# Variants of an antibody Fv against ribosomal protein uL14

The binder covers a lysine-rich surface of strands and loops, interspersed with hydrophobic side chains, on large ribosomal subunit protein uL14 from *Nautilia profundicola*. All structures and binding outcomes here are computed rather than measured.

Target sequence: MIQPFTRLKVADNSGAKEIMCIKVLGGSKRRYASVGDIIVASVKKALPNGKIKKGQVVKAVIVRTKKEVQRENGSLIRFDDNAAVIIDAKKEPIGTRIFGPIAREVRYEGFQKITSLAPEVL

Starting Fv: VH: QVQLVQSGAEVKKPGASVKVSCKAFGYTFLDYAIHWVRQAPGQGLEWVGWIYPEYGHTNYAQKFQGRVTMTRDTSISTAYMELSRLRSDDTAVYYCARLDDDYFALDIWGQGTMVTVSS VL: DIQMTQSPSSVSASVGDRVTIACRASESVGGYLNWYQQRPGKAPQLLIYAADDLHSGVPSRFSGSGSGTDFTLTINSLQPEDFATYYCQQSNYIPYTFGGGTKLEIK

Predicted starting complex, target first:
Amino acid sequence: MIQPFTRLKVADNSGAKEIMCIKVLGGSKRRYASVGDIIVASVKKALPNGKIKKGQVVKAVIVRTKKEVQRENGSLIRFDDNAAVIIDAKKEPIGTRIFGPIAREVRYEGFQKITSLAPEVL
Amino acid sequence: QVQLVQSGAEVKKPGASVKVSCKAFGYTFLDYAIHWVRQAPGQGLEWVGWIYPEYGHTNYAQKFQGRVTMTRDTSISTAYMELSRLRSDDTAVYYCARLDDDYFALDIWGQGTMVTVSS
Amino acid sequence: DIQMTQSPSSVSASVGDRVTIACRASESVGGYLNWYQQRPGKAPQLLIYAADDLHSGVPSRFSGSGSGTDFTLTINSLQPEDFATYYCQQSNYIPYTFGGGTKLEIK
């Protein structure tokens, strides 16, 4: 589960490489996020001379988690890392490419453009 | 009612420090970031930084890095901004404002605190 | 830092007029563009968020438009209480940056 201080890989070509969760969105007192949820995060690593800078605050949607996600049929899925995709004010991806597989819950949460850009949806 | 109430005006000499308070009413203090924005007399608005009250995460504009400290006391729903090594060009009204994280918009503003730095 | 350029810097208009204020960002701000109204001696107040969404309690004569780098605030049928300075502000990149302001004077 993703919570404040969790570090996540950035799974897009936005220029940010690593983010750290500051806050989980989606209601008062919500402490944990999973795939398809939105977080507020600070950028901890970024490409040199890119538009996204270390220390910048962004919104991101979680696309992979190490913690298992239970699906309605009782099956479990998990990934090798925690990863997120950076989004803008209208919840659209900032980057043009998505790296690695993403959880299909991302589509169910309304991020169809992100799933369409991903090489694999699990 | 939702509001932010700031501490009163301050007059300081160059080299001193000032600490401005911002008390939240009518909403859950921990759920929203507090931003600080200043306005020199006759001038526009300048962003100073933010604090997320729950865990105390902060970020400061580069020009204030090393001189500003933002803190909070969650037991009294109050945020603070301390600016040290004051100079005459720090003379401004200092506002606290609540951030709506859905759109990164400052939806509730305090009344402002005038800080005058003069010799 | 993202430079926000507002125009005009001031405008004088009559009650009932339509006023348009432009705001240009030096780089795309991804729709994170807000408008604030500041009456003399008062704190700023949010008018428009996310480029075109009206903040709660703001009269429908106010509207916002634009995306990317070019944004517009429009006041339809100007009222006496609209005498104020208006600021655009981007919140896509830190530091948050504001336009220089547009002072609206009512004839």

Residues are numbered sequentially along each chain. Each variant is built on and compared with the reference, the best design so far, and its mutations carry forward only where stated.

## 1. Heavy-chain H57M and D101Y, light-chain G31L

Heavy-chain His57 rests on target Phe5, heavy-chain Asp101 forms a salt bridge with target Lys23 and touches Val40, and light-chain Gly31 grazes target Ala89. Predicted binding is essentially unchanged. The methionine adds target Met20 and Ile22, and the leucine meets target Lys90. The tyrosine gives up the salt bridge, but heavy-chain Asp31 takes it over, which may compensate.

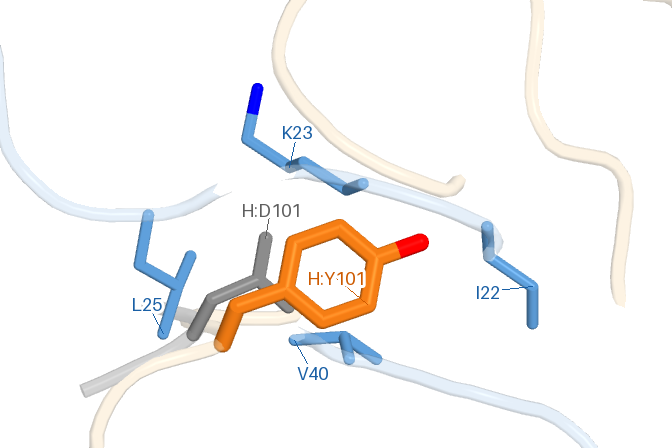
Heavy-chain D101Y, with the old side chain in gray, the new one in orange and target Ile22, Lys23, Leu25 and Val40 in blue. Only one of the repeated predictions is pictured each time, with dashes for its possible hydrogen bonds; the text goes by what most predictions agree on, which may be fewer bonds.

## 2. Light-chain N92S

Light-chain Asn92 makes a backbone hydrogen bond to target Gln56. The variant is a comparable predicted binder. The serine's backbone bonds to that of target Val57 instead, apparently an even trade.

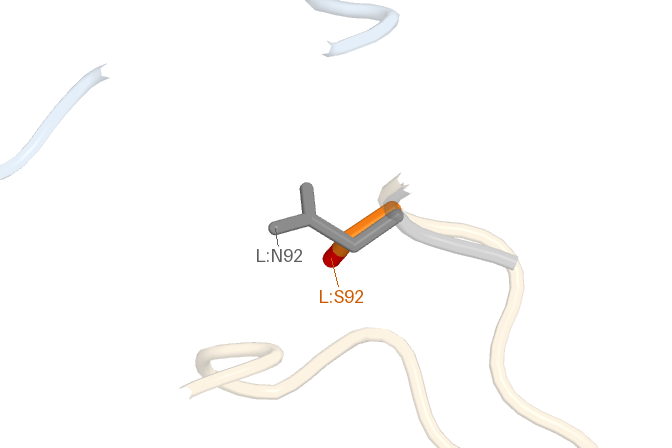
Light-chain N92S, with the old binder overlaid on the new pose and no target residue near enough to draw.

## 3. Light-chain G30Y and I94L

Light-chain Gly30 brushes target Asp88 and Ala89, while light-chain Ile94 lies against target Gly55 and Gln56. Predicted binding stays level. The tyrosine reaches target Ile94 and the leucine shifts to target Val57, contacts that do not explain the lack of gain.

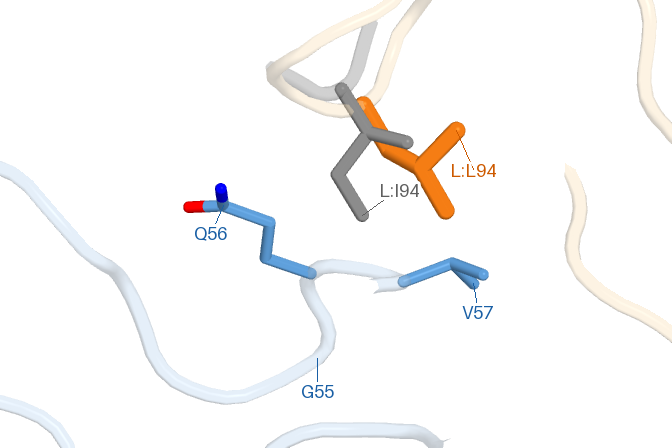
Light-chain I94L beside target Gly55, Gln56 and Val57.

## 4. Heavy-chain D31T

Heavy-chain Asp31 touches target Ser28 and hydrogen-bonds through its backbone to target Lys23. The mutation has little predicted effect. Threonine keeps the bond, which probably needs no particular side chain.

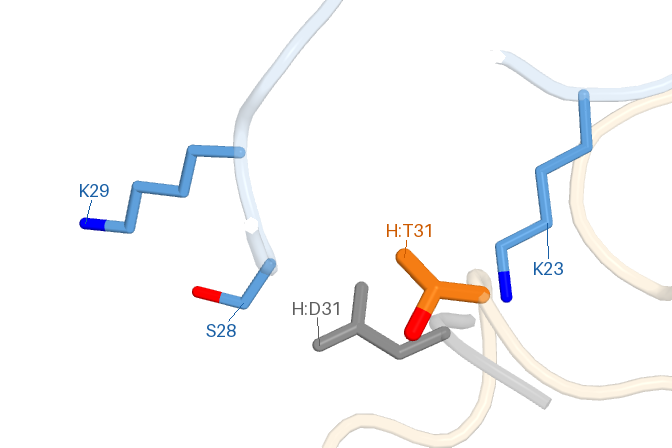
Heavy-chain D31T near target Lys23, Ser28 and Lys29.

## 5. Heavy-chain Y55W and D101E, light-chain Y93H

Heavy-chain Tyr55 covers target Pro4 and Phe5, heavy-chain Asp101 pairs with target Lys23, and light-chain Tyr93 contacts target Lys51 and Gln56. Predicted binding is weaker. The modelled complex is too uncertain to reveal new contacts, and no single mutation can be blamed.

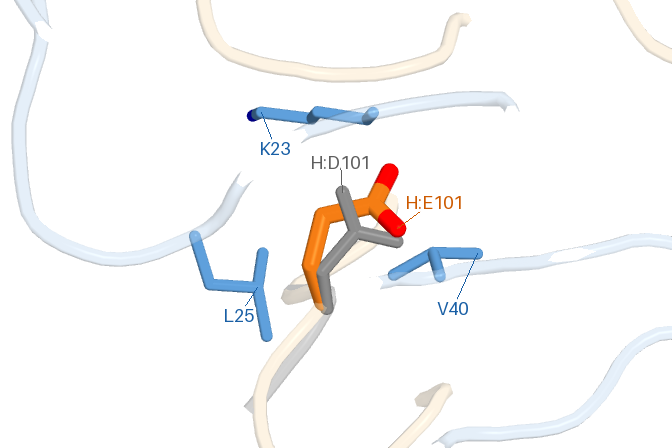
Heavy-chain D101E with target Lys23, Leu25 and Val40.

## 6. Light-chain A50K, D52W and N92F

Light-chain Ala50 and Asp52 hold target Lys90 by a backbone hydrogen bond and a salt bridge, respectively, and light-chain Asn92 bonds to target Gln56. The combination is predicted to destabilize the complex severely. No reliable geometry emerges, but removing an acid and adding a positive charge near target Lys90 plausibly contributes.

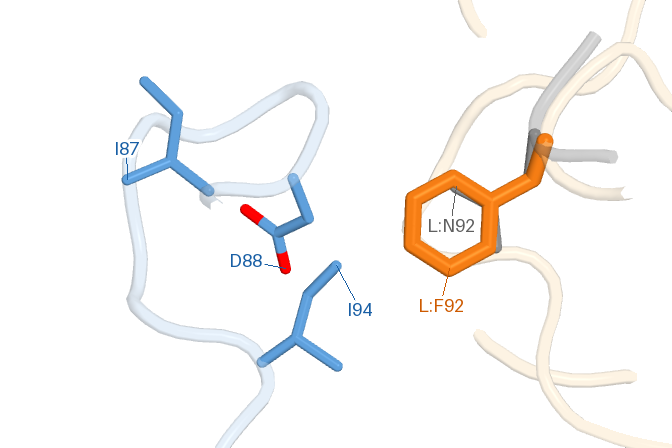
Light-chain N92F with target Ile87, Asp88 and Ile94.

## 7. Light-chain Y32W

Light-chain Tyr32 lies against target Asp88 and Ala89 and hydrogen-bonds to their backbone. The variant is a much poorer predicted binder, and its placement is uncertain. Tryptophan is larger and lacks the hydroxyl, a change the loop may accommodate poorly with its present neighbours.

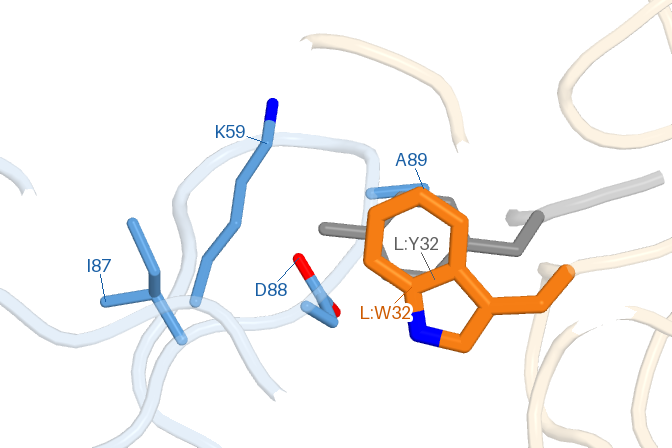
Light-chain Y32W with target Lys59, Ile87, Asp88 and Ala89.

## 8. Light-chain E27Y

Light-chain Glu27 makes only glancing contact with target Lys51. The mutation is predicted to weaken binding. The new contacts cannot be established, though lost attraction to nearby target lysines is a possible cause.

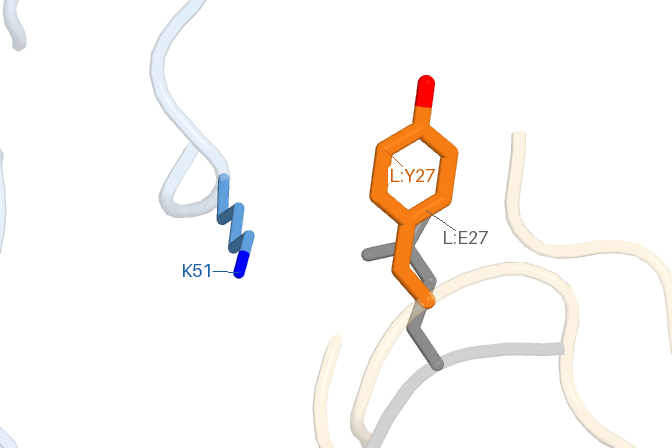
Light-chain E27Y near target Lys51.

## 9. Light-chain G30Y

Light-chain Gly30, lacking a side chain, scarcely reaches target Asp88 and Ala89. Predicted binding is stronger, and this variant becomes the reference. The tyrosine rests on target Ile94, and its backbone hydrogen-bonds to that of target Ala89. Ring and bond probably help together, since variant 3 shows the ring contact without the bond or the gain.

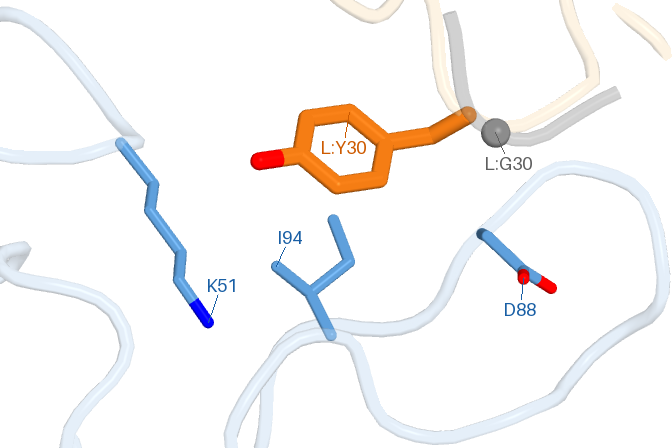
Light-chain G30Y with target Lys51, Asp88 and Ile94.

## 10. Heavy-chain H57L, light-chain N92G and Y93N

In the reference, heavy-chain His57 contacts target Phe5 and Ile22, light-chain Asn92 bonds to target Gln56, and light-chain Tyr93 touches target Lys53 and Gln56. The variant is a much better predicted binder, and all three mutations carry forward.

The leucine keeps the histidine's partners, the asparagine stays against target Gln56, and the glycine only skims it. Light-chain Tyr30 also gains target Asp88. Leucine may suit the hydrophobic patch better than polar histidine, and the smaller light-chain residues may let their loop settle, but the contributions cannot be separated.

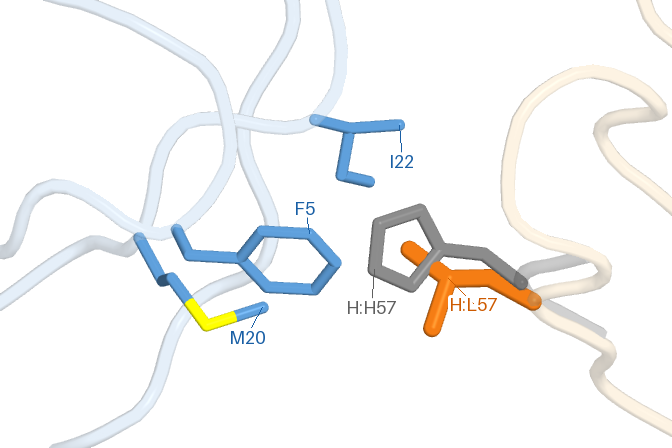
Heavy-chain H57L with target Phe5, Met20 and Ile22.

## 11. Heavy-chain Y55H, light-chain Y30F and I94N

Heavy-chain Tyr55 covers target Pro4 and Phe5, light-chain Tyr30 contacts target Asp88 and Ile94, and the light-chain Ile94 backbone bonds to target Gln56. Predicted binding is about the same. The histidine bonds to the target Ile22 backbone and the phenylalanine adds target Lys51 and Ile52, while the asparagine largely disengages. Gains and losses may cancel.

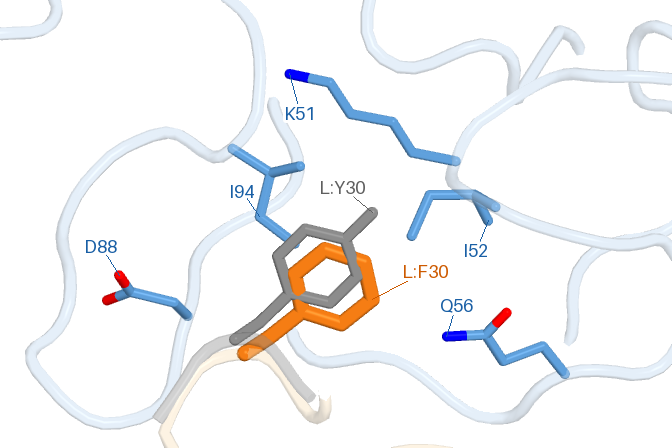
Light-chain Y30F among target Lys51, Ile52, Gln56, Asp88 and Ile94.

## 12. Heavy-chain Y103A, light-chain I94L

Heavy-chain Tyr103 grazes target Lys59 and Ala89, and light-chain Ile94 bonds to target Gln56. The pair is predicted to stabilize the complex slightly and joins the reference. The alanine makes no lasting contact, while the leucine keeps the backbone bond and adds target Val57. That hydrophobic contact may help, although it brings no net gain in variant 3.

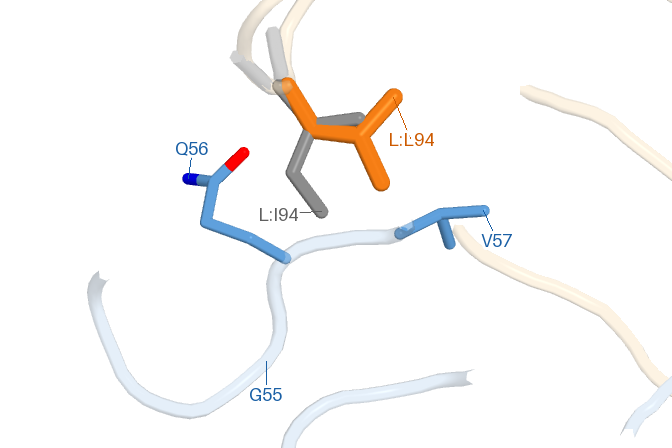
Light-chain I94L with target Gly55, Gln56 and Val57.

## 13. Heavy-chain Y55H, light-chain L94Y

Heavy-chain Tyr55 sits on target Pro4 and Phe5, and light-chain Leu94 engages target Gln56 and Val57. The result is a poorer predicted binder. The new tyrosine keeps the leucine's partners, and the histidine trades target Pro4 for a bond to the Ile22 backbone. Heavy-chain Leu57 and Asp101 lose target Ile22 and Leu25, respectively, perhaps reflecting a less snug fit.

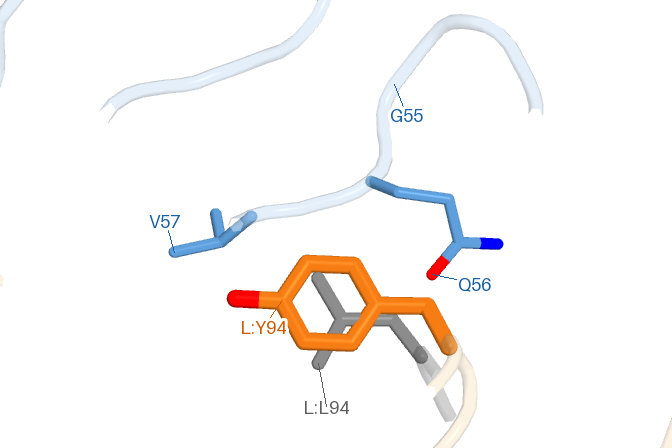
Light-chain L94Y with target Gly55, Gln56 and Val57.

## 14. Heavy-chain D100N, light-chain Y30I and L94Y

Heavy-chain Asp100 has no persistent target contact, light-chain Tyr30 lies against target Ile52, Asp88 and Ile94, and light-chain Leu94 meets target Gln56 and Val57. Predicted binding is far weaker. The isoleucine retains only the backbone bond to target Ala89, and the new tyrosine loses the bond to target Gln56. Lost aromatic packing is a likely contributor, though it is not isolated.

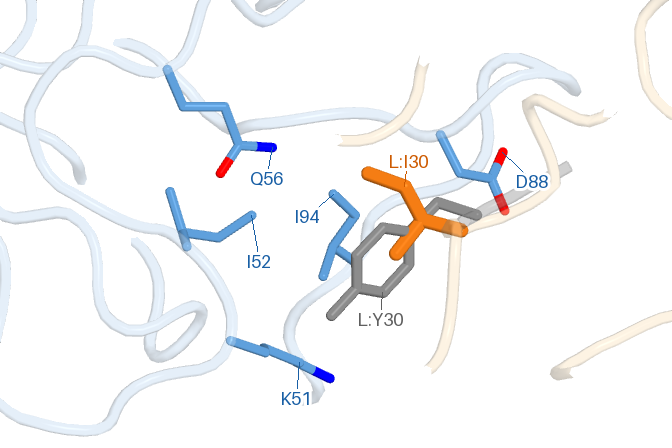
Light-chain Y30I among target Lys51, Ile52, Gln56, Asp88 and Ile94.

## 15. Light-chain L94H

Light-chain Leu94 bonds to target Gln56 and touches Val57. Predicted binding hardly moves. The histidine keeps target Val57, and light-chain Gly92 now supplies a backbone bond to target Gln56, possibly replacing the one lost.

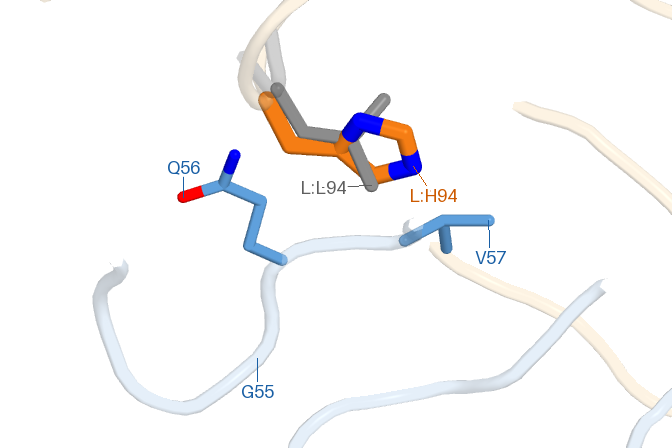
Light-chain L94H beside target Gly55, Gln56 and Val57.

## 16. Heavy-chain D31Y, light-chain G31F

The heavy-chain Asp31 backbone bonds to target Lys23, and light-chain Gly31 skims target Ala89. These mutations are predicted to weaken binding greatly, leaving no dependable model of the interface. Both positions accept other replacements, so one or both rings may be too bulky.

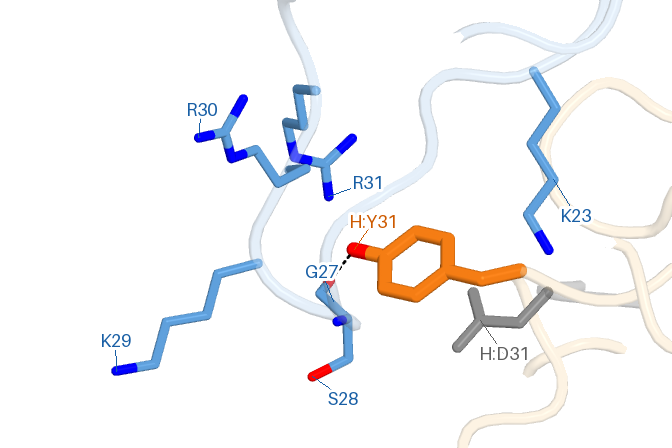
Heavy-chain D31Y with target Lys23 and Gly27 through Arg31.

## 17. Heavy-chain A105E, light-chain L94E

Heavy-chain Ala105 makes no consistent target contact, while light-chain Leu94 engages target Gln56 and Val57. The variant is a similar predicted binder. Neither glutamate engages the target firmly, but light-chain Gly92 again bonds to target Gln56, which may cushion the loss.

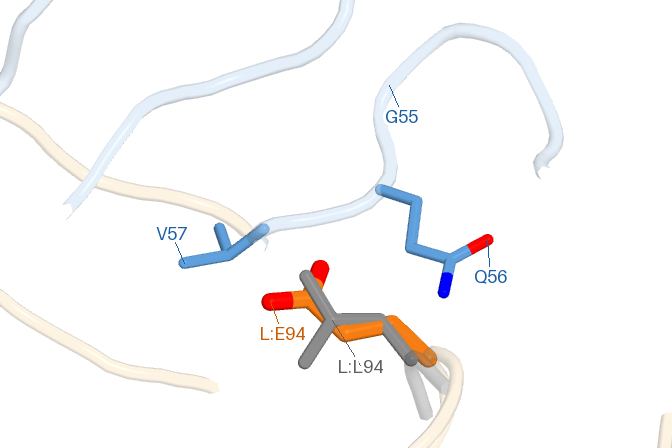
Light-chain L94E near target Gly55, Gln56 and Val57.

## 18. Heavy-chain D31K and Y55M

Heavy-chain Asp31 bonds to target Lys23, and heavy-chain Tyr55 covers target Pro4 and Phe5. Predicted binding holds steady. The lysine preserves the backbone bond despite the charge reversal, and the methionine meets target Phe5 and Ile22, apparently an adequate hydrophobic substitute.

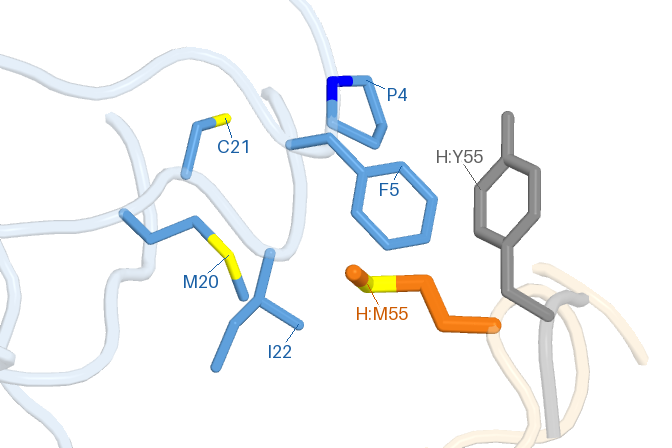
Heavy-chain Y55M with target Pro4, Phe5, Met20, Cys21 and Ile22.

## 19. Light-chain Y30F and Y32W

Light-chain Tyr30 contacts target Ile52, Asp88 and Ile94. Light-chain Tyr32 lies against target Lys59, Asp88 and Ala89 and bonds to the target backbone at Ile87 and Asp88. The predicted stability of the complex is little changed. Both new rings keep the packing, and the phenylalanine adds target Lys51, though the tryptophan loses the hydrogen bonds. The contrast with variant 7 suggests that other mutations, perhaps the ring at light-chain position 30, make tryptophan tolerable.

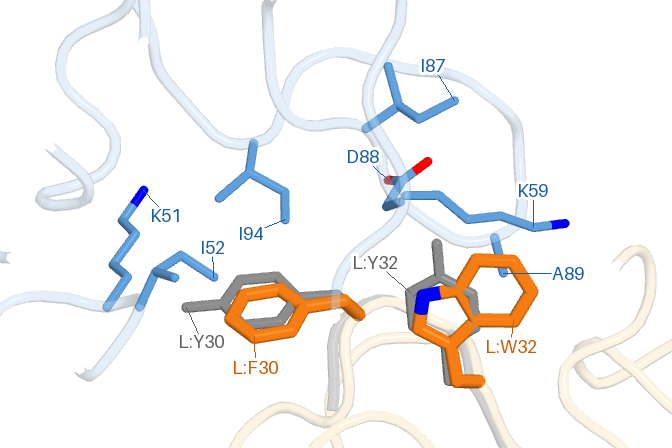
Light-chain Y30F and Y32W with target Lys51, Ile52, Lys59, Ile87, Asp88, Ala89 and Ile94.

## The best design and what the target favors

Variant 12 is the best overall and a far better predicted binder than the start. It carries heavy-chain H57L and Y103A with light-chain G30Y, N92G, Y93N and I94L, and its interface is modelled with confidence.

Final Fv: VH: QVQLVQSGAEVKKPGASVKVSCKAFGYTFLDYAIHWVRQAPGQGLEWVGWIYPEYGLTNYAQKFQGRVTMTRDTSISTAYMELSRLRSDDTAVYYCARLDDDAFALDIWGQGTMVTVSS VL: DIQMTQSPSSVSASVGDRVTIACRASESVYGYLNWYQQRPGKAPQLLIYAADDLHSGVPSRFSGSGSGTDFTLTINSLQPEDFATYYCQQSGNLPYTFGGGTKLEIK

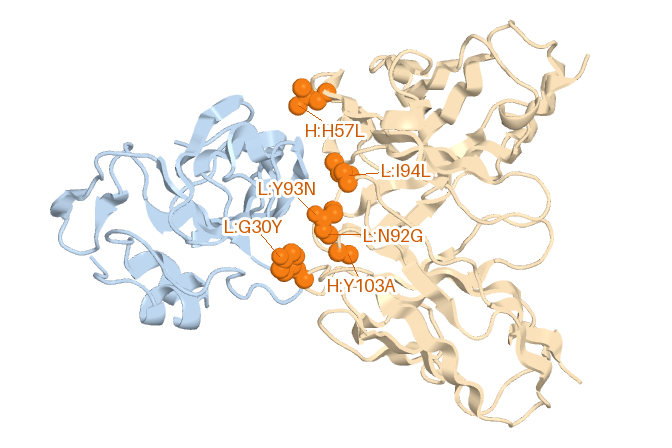
The final complex, with the target in pale blue, the binder in pale orange and side chains that differ from the start as orange spheres.

In the light chain, the predictions favor tyrosine or phenylalanine at position 30, against target Ile52, Asp88 and Ile94. Tyrosine is the safer choice at light-chain position 32, and light-chain Asp52 and Asp53 supply negative charge for target Lys90. Light-chain Gly92 and Asn93 are favored as a group with heavy-chain Leu57, which covers target Phe5 and Ile22. Light-chain position 94 suits leucine but accepts polar residues.

In the heavy chain, the modelled interface also rests on aromatic rings: Tyr52 on target Ile22 and Lys23, and Phe104 on target Val40, Val58 and Lys59, although neither is varied. Heavy-chain Asp101 pairs with target Lys23, while heavy-chain position 31 works through its backbone and tolerates threonine or lysine.

The predictions argue against tyrosine in place of light-chain Glu27, and against light-chain Trp32 in the starting background. On the less direct evidence of combined mutations, they also disfavor isoleucine at light-chain position 30, tyrosine at light-chain position 94, aromatic rings at position 31 of both chains together, and disruption of the binder's acidic site for target Lys90.